Mutating a minibinder against a bacterial DinB family protein

Target sequence: MNKTAMMEMWEQVRLAAGIALRAVEALPADRLDAHPIRDMRTPRELVVHMFATIRAFAEGALSGEIKAGHDAVPAGVTTRDELVAWCRATWDAANRAVTATTDAHATAMVKTPWGVTFPGIACIGAAHTELLHHRGQLYAYLRQLGVEPPMLWDIANSAPEFRPRQAAQA

Starting binder: MFYFDSPLKYIHFQMLIGHARYILQKNPDITFEEFLEESNKAMDKMVEYFRKNGFGDPDMKNYKFSDEEKEYFEQTLKELFDEFNS

Predicted complex (target, then binder):
């Protein structure tokens, strides 16, 4: 079933996003607007891009359109704690959108601001790849800022909404 | 098997192929020449968008498909066109 396959892909996004959030929590609170790597996004800009992109693709799969400018840094998100809370809220919105999709949404074409259309299930695949790509960048940022990143497979210690489901053990 | 120089480029390629399927579905009488032209326009628009909107990521500032990647794209479009019109 196309919805089932999409939810399996979304589970991989969920587990990866939990580790990404751990990396956000490891950022030095006073370095969110630094440039750890020349000519790249600040940590704030990168984190916003990471989570906003997940949401934009998830909501696009439901609505049929990905909106331009989805990764603008939100007003009123200043501190690292506010950024973490914003990431969790953004994930919750994305998760509600994917959960609301149907088999029809998985095969329906999604309009993008970059001039192409592609199926809803491919939006979820793209969200996964974008997240992994930028999570790698965030890990490099942490090293440049003198921080050891979280262990990549430590998923049991992610925030509750990102932890492995207990039923998978059965 | 063809390998792109990044996972990001592979996903963007898959977006372009998905769009090419859409062009064929919407335009069942399209000629191959027209299909190729429309598909290449989509690639150009996508590349331009990401160059403009990827500031702070050096790879996006200079984002492009190589000649080899474009050749593979056109080969894939030909296969898709032939399959759709068989």
């Amino acid at each position: 079933m196309n919805k089932t396959a999409m939810m399996e892909m979304w589970e991989q996004v969920r587990l990866a996003a939990g580790i990404a959030l751990r990396a956000v929590e490891a950022l030095p609170a006073d370095r969110l607007d630094a440039h750890p790597i020349r000519d790249m996004r600040t940590p704030r800009e990168l984190v916003v891009h990471m989570f906003a992109t997940i949401r934009a693709f998830a909501e696009g799969a439901l609505s049929g359109e990905i909106k331009a400018g989805h990764d603008a840094v939100p007003a009123g998100v200043t501190t690292r704690d506010e950024l973490v809370a914003w990431c969790r809220a953004t994930w919750d919105a994305a998760n509600r959108a994917v959960t609301a999709t149907t088999d029809a949404h998985a095969t329906a074409m999604v309009k993008t601001p970059w001039g192409v259309t592609f199926p809803g299930i491919a939006c979820i695949g793209a969200a996964h790849t974008e997240l992994l790509h930028h999570r790698g960048q965030l890990y490099a940022y942490l090293r440049q800022l003198g921080v050891e990143p979280p262990m990549l497979w430590d998923i049991a210690n992610s925030a509750p909404e990102f932890r492995p489901r207990q039923a998978a053990q059965a | 098997m063809f390998y792109f120089d990044s996972p990001l480029k592979y996903i963007h390629f898959q977006m372009l192929i998905g769009h090419a399927r859409y062009i064929l579905q919407k335009n069942p009488d399209i000629t191959f020449e027209e299909f190729l032209e429309e598909s290449n326009k989509a690639m150009d628009k996508m590349v331009e968008y990401f160059r403009k909107n990827g500031f702070g990521d050096p790879d996006m500032k200079n984002y492009k498909f190589s000649d080899e990647e474009k050749e593979y794209f056109e080969q894939t479009l030909k296969e898709l066109f032939d399959e759709f019109n068989s």

All structures and outcomes here come from computer prediction, and none is a laboratory measurement.

What does H19→F/Y22→R do to the starting binder, our first reference? In its first helix, H19 rests on target V116 and hydrogen-bonds to target T117, while Y22 lies against target M109.

Result: Predicted affinity falls, and the mutant has no reliable pose. Phenylalanine lacks histidine's hydrogen-bonding side chain, and arginine puts a charge beside methionine, so either could be responsible. The reference stays.

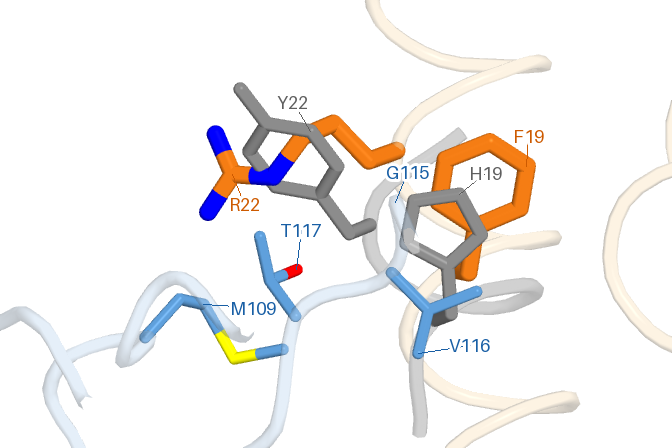
H19→F/Y22→R near target M109, V116 and T117, with old side chains gray, new ones orange and target residues blue. Dashes in these pictures mark polar contacts in a single prediction; the text goes by what most predictions agree on, which may be fewer bonds.

What happens with G18→Y? This first-helix glycine only grazes target M109 and T117.

Result: Predicted affinity rises, making this the reference. Y18 settles against target F118 and P119, probably covering nonpolar surface that glycine left bare. Binder L8 also reaches target H133, though H19 loses its backbone-to-backbone bond with target T117.

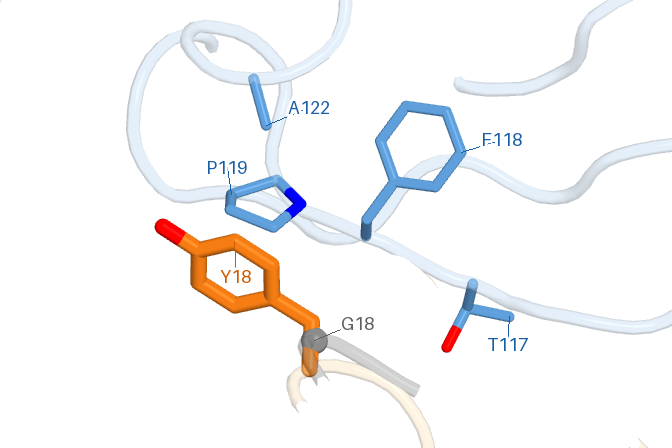
G18→Y with target T117, F118, P119 and A122.

How does L16→I/G56→D compare? L16, in the first helix, brushes target V116, and loop residue G56 brushes target M40 and R41.

Result: The mutant is dropped, as predicted affinity falls. I16 remains marginal. D56 makes a backbone hydrogen bond to target Q137 but sits near target E130, where repulsion between the acids may outweigh it.

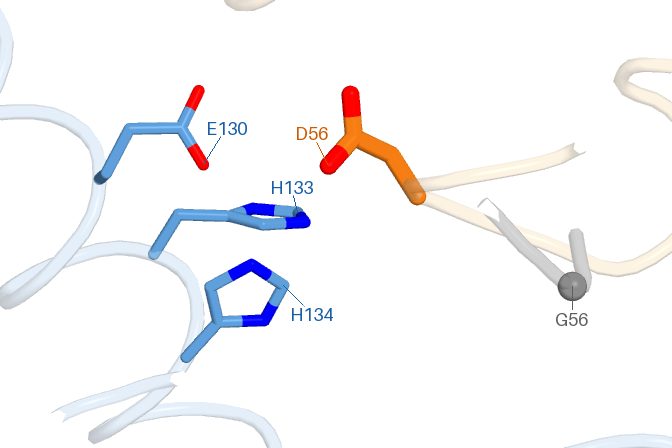
G56→D near target E130, H133 and H134, with the old binder laid onto the new pose.

What follows from Y49→L/F55→R/P58→K? Y49, in the second helix, leans on target P113 and W114. In the loop, F55's backbone bonds to target R41, and P58 touches target M40.

Result: Predicted affinity falls sharply, with no dependable pose, so the reference stands. Losing the tyrosine and proline packing could matter, as could adding positive charge near target R41.

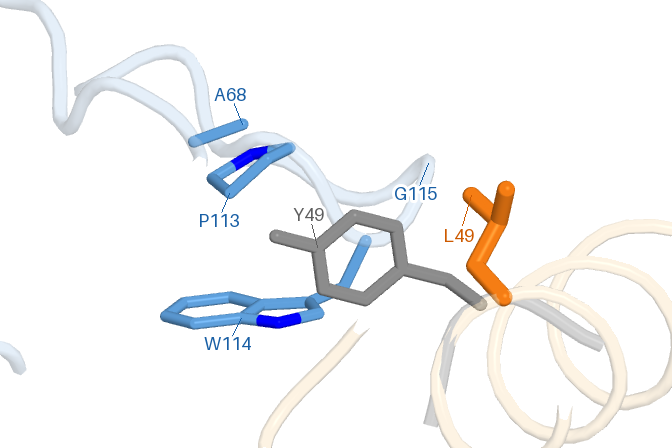
Y49→L with target P113, W114 and G115.

What about L8→I/I11→E/F55→G/N85→H? In the first helix, L8 meets target E130 and H133, and I11 meets target A126 and T129. F55 bonds to target R41 through its backbone, while third-helix N85 has no lasting contact.

Result: A rise in predicted affinity carries all four mutations forward. I8 keeps target H133, and G55 keeps the backbone bond, which needs no side chain. E11 packs where isoleucine did, despite the like charge of target E130 nearby. These contacts do not explain the gain.

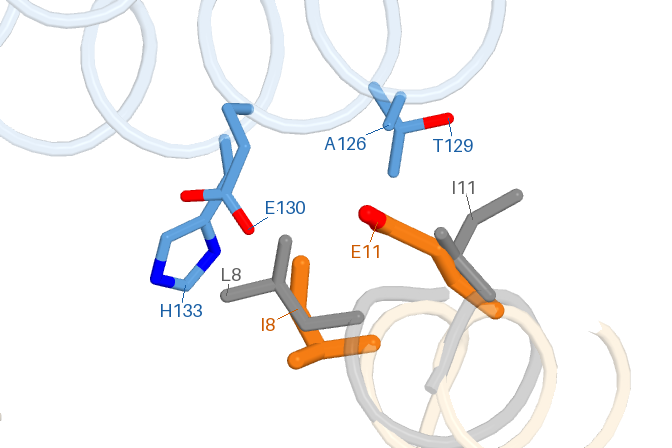
I11→E and L8→I with target A126, T129, E130 and H133.

How does the binder respond to E11→K/Y18→T/F50→R? E11 lies on target A126 and T129, near E130. Y18 covers target F118, P119 and A122, and second-helix F50 touches target W114.

Result: There is a steep fall in predicted affinity and no trustworthy pose. Lysine might seem to suit target E130, but the simultaneous removal of two aromatic rings probably costs packing. The reference is retained.

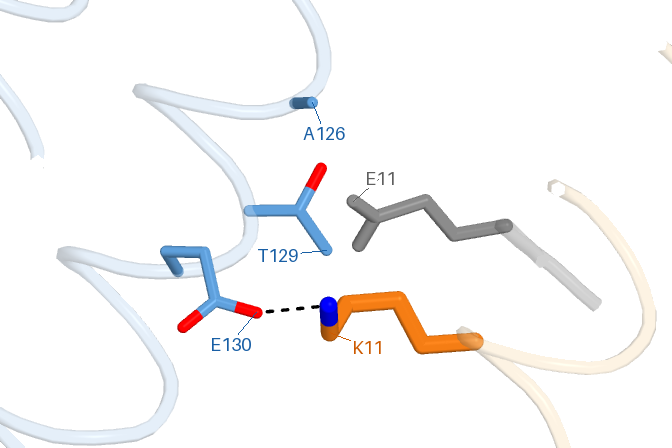
E11→K with target A126, T129 and E130.

What does E11→D/F50→L change? Again, E11 starts against target A126 and T129, and F50 against target W114.

Result: Predicted affinity falls, and neither mutation is kept. The shorter D11 hydrogen-bonds to target T129 but leaves A126, while L50 has no steady hold on the target. Binder M46 gains a backbone bond to target W114, yet the lost packing seems to count for more.

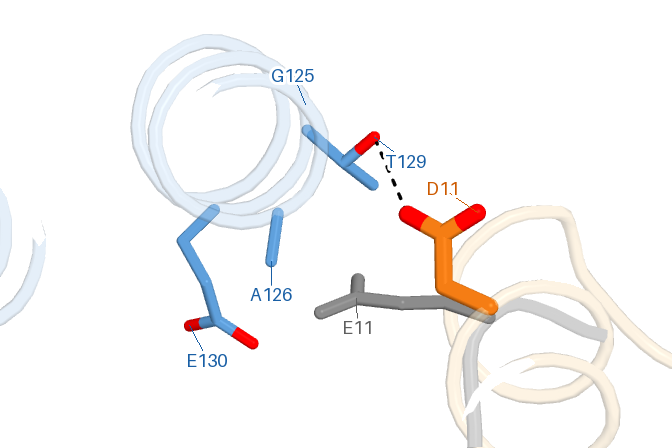
E11→D with target A126, T129 and E130.

How does M15→Q/A42→W/G54→A fare? First-helix M15 sits against target W114 and F118. Second-helix A42 skims target W114 and V116, and loop residue G54 skims target R41.

Result: This becomes the reference, because predicted affinity rises. Q15 hydrogen-bonds to target W114 while still packing against F118, whereas W42 and A54 remain peripheral. Binder H19 and K45 add packing with target T117 and W114, respectively. Glutamine's bond is a plausible contributor, but it is not tested alone.

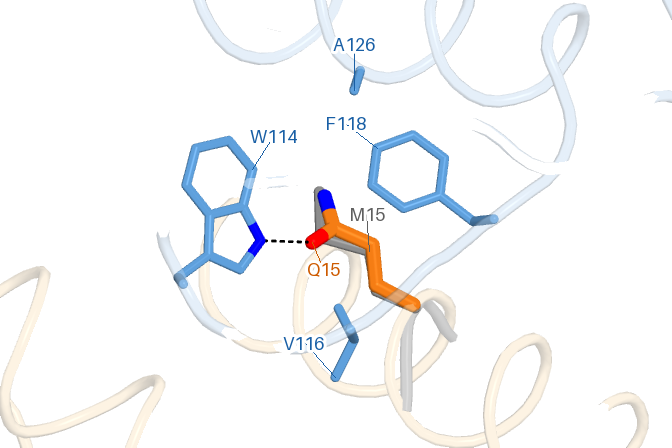
M15→Q with target W114, V116, F118 and A126.

What is the effect of H12→M/L16→V/D59→N? In the first helix, H12 hardly reaches target E130, and L16 hardly reaches target V116. Loop residue D59 has no persistent contact.

Result: Predicted affinity falls a long way, and the pose becomes uncertain. Such faint contacts offer no explanation, although valine's poorer fit to helices might play a part. The reference is unchanged.

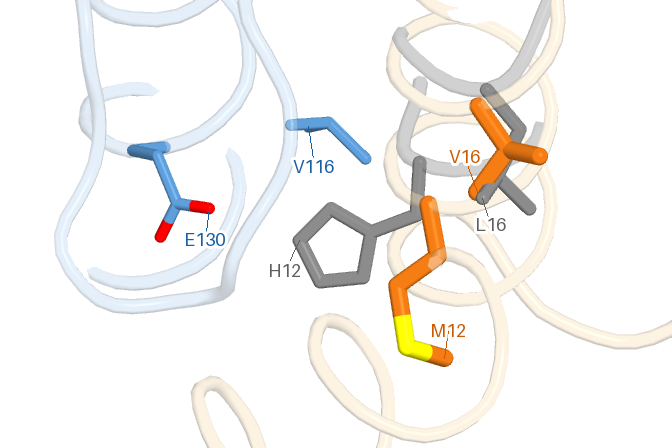
L16→V and H12→M near target V116 and E130, with the mutant laid onto the earlier pose.

Where does E11→I/Y18→Q/F50→V lead? E11 now rests on target A126, Y18 on target F118, P119 and A122, and F50 on target W114.

Result: The mutant is set aside after a large fall in predicted affinity, with no convincing pose. Isoleucine was accommodated at position 11 in the starting binder, so losing the rings at 18 and 50 is the likelier cause.

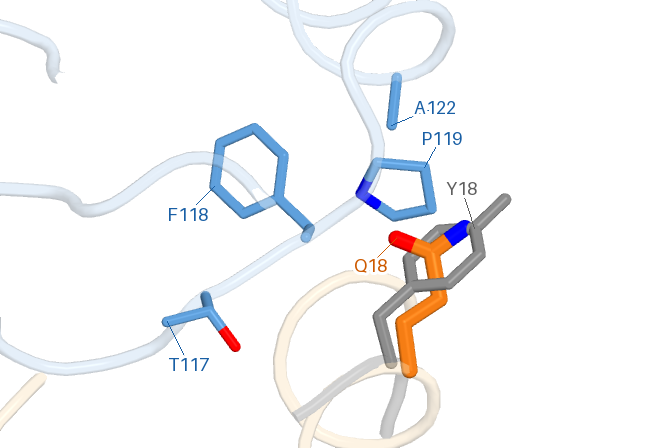
Y18→Q with target F118, P119 and A122.

What comes of D59→V/M60→Y/K61→A? None of these loop residues touches the target consistently.

Result: Predicted affinity rises, and all three join the reference. V59 packs against target H133 and Y60 hydrogen-bonds to target E130, while A61 stays clear and Y18 loses target A122. The loop probably gains by extending the interface along this target helix, and perhaps by shedding an acid near it.

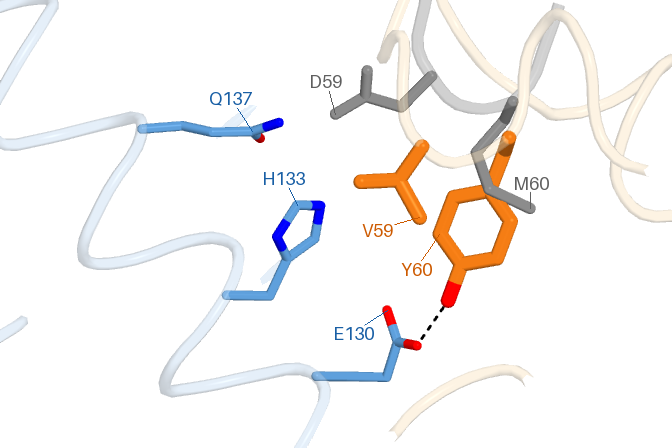
D59→V and M60→Y with target E130, H133 and Q137.

What does Y60→K do? The loop tyrosine hydrogen-bonds to target E130.

Result: This single mutation makes predicted affinity fall steeply and leaves no credible pose, so Y60 stays. A possible salt bridge evidently does not replace tyrosine. Since methionine here allowed a pose without that hydrogen bond, lysine's charge may itself be poorly accommodated.

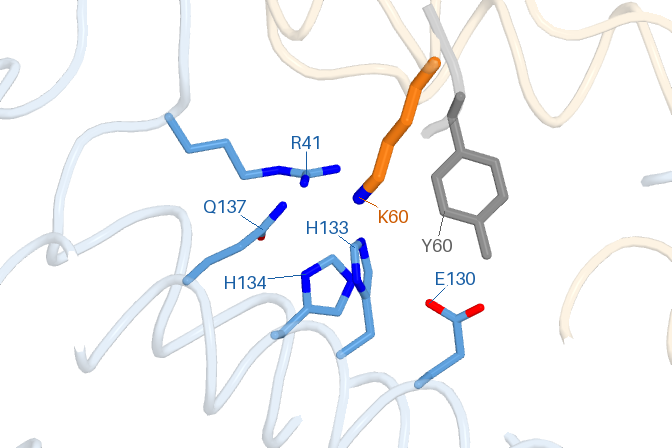
Y60→K near target R41, E130 and H133, with the mutant laid onto the earlier pose.

How does I8→F/H19→K/Y60→W turn out? I8 touches target H133, H19 packs against target V116 and T117 and bonds to the latter, and Y60 bonds to target E130.

Result: Predicted affinity falls heavily, without a reliable pose, and the reference holds. Tryptophan lacks tyrosine's hydroxyl, lysine cannot copy histidine's geometry, and phenylalanine may crowd its site. Their effects cannot be separated.

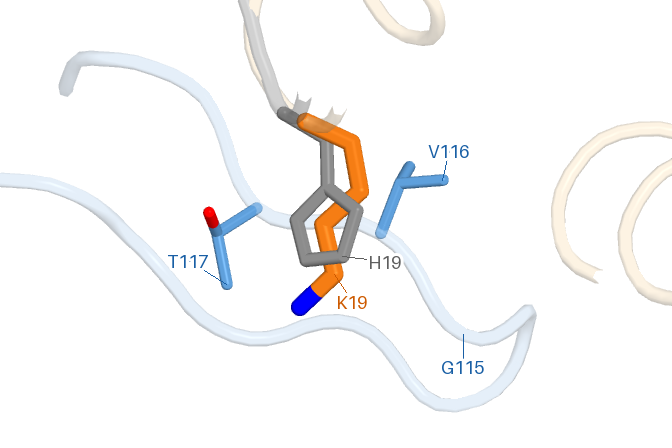
H19→K near target G115, V116 and T117, with the mutant laid onto the earlier pose.

What happens with W42→A/L80→I? W42, in the second helix, just grazes target V116, and L80, in the third, has no regular target contact.

Result: Both are adopted as predicted affinity rises. A42 touches the target only lightly, and I80 stays away. However, binder M46 gains packing with target V116 and a backbone bond to W114, and packing against target T117 passes from H19 to Y22. Removing tryptophan's bulk may let the second helix settle closer.

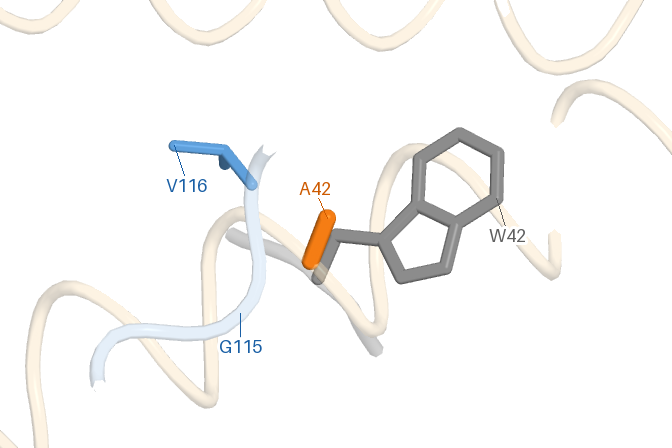
W42→A with target G115 and V116.

What about E11→W/K45→W/Y49→N? E11 contacts target A126. In the second helix, K45 lies along target W114 and G115, and Y49 against target P113 and W114.

Result: A large fall in predicted affinity, with no settled pose, leaves the reference in place. The tryptophans may be too bulky, and asparagine probably cannot cover the target's proline and tryptophan as tyrosine does.

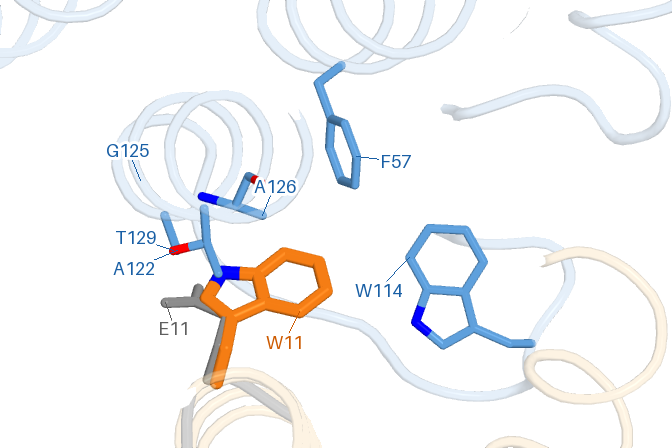
E11→W near target W114, A126 and T129, with the mutant laid onto the earlier pose.

How does H12→R/Q15→E/G56→S/D57→E compare? H12 has no stable contact, while Q15 bonds to target W114 and rests on F118. In the loop, G56 brushes target D39 and M40, and D57 hydrogen-bonds to target H133 and Q137.

Result: Predicted affinity falls sharply, and the mutant is discarded. Yet R12 and E57 form salt bridges with target E130 and R41, respectively, S56 engages target M40 and R41, and E15 and E57 retain the earlier bonds. Binder Y18 regains target A122, but Y22, K45 and N53 lose interactions with target T117, W114 and R41, respectively. The contacts do not clearly explain so large a fall, though partly burying new charges could be costly.

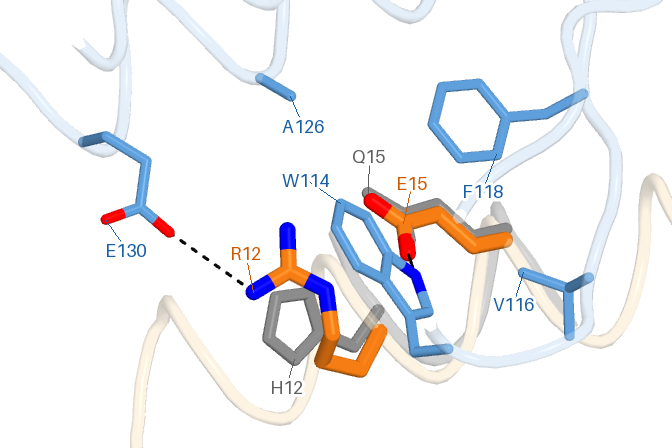
Q15→E and H12→R with target W114, F118 and E130.

The best design is the reference reached with W42→A/L80→I. It has a confidently modelled interface and far higher predicted affinity than the start.

Final binder: MFYFDSPIKYEHFQQLIYHARYILQKNPDITFEEFLEESNKAMDKMVEYFRKNAGGDPVYANYKFSDEEKEYFEQTLKEIFDEFHS

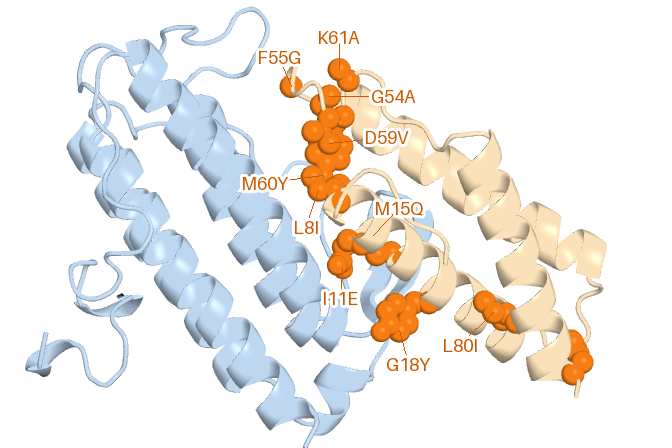
The whole final complex, with the target pale blue, the binder pale orange and side chains that differ from the start as orange spheres.

The predictions favor a binder that covers the target's P113 to P119 stretch with rings: Y18 against target F118 and P119, and Y49 and F50 around target W114. Binder Q15 and H19 supply hydrogen bonds to target W114 and T117, supported by packing from Y22, K45 and M46. Along the target helix, they favor binder I8 and V59 against H133, E11 against A126, D57 bonding to H133 and Q137, and Y60 bonding to E130. Binder residues 53 to 55 hold target R41 through their backbones, while P58 rests on target M40.

Single mutations support tyrosine over glycine at binder position 18 and over lysine at 60, and the remaining preferences are less certain. The predictions argue against removing the rings at 18, 49 and 50, replacing H19, placing an acid at 56, adding needless bulk at 42, or introducing charges merely because a salt bridge looks possible.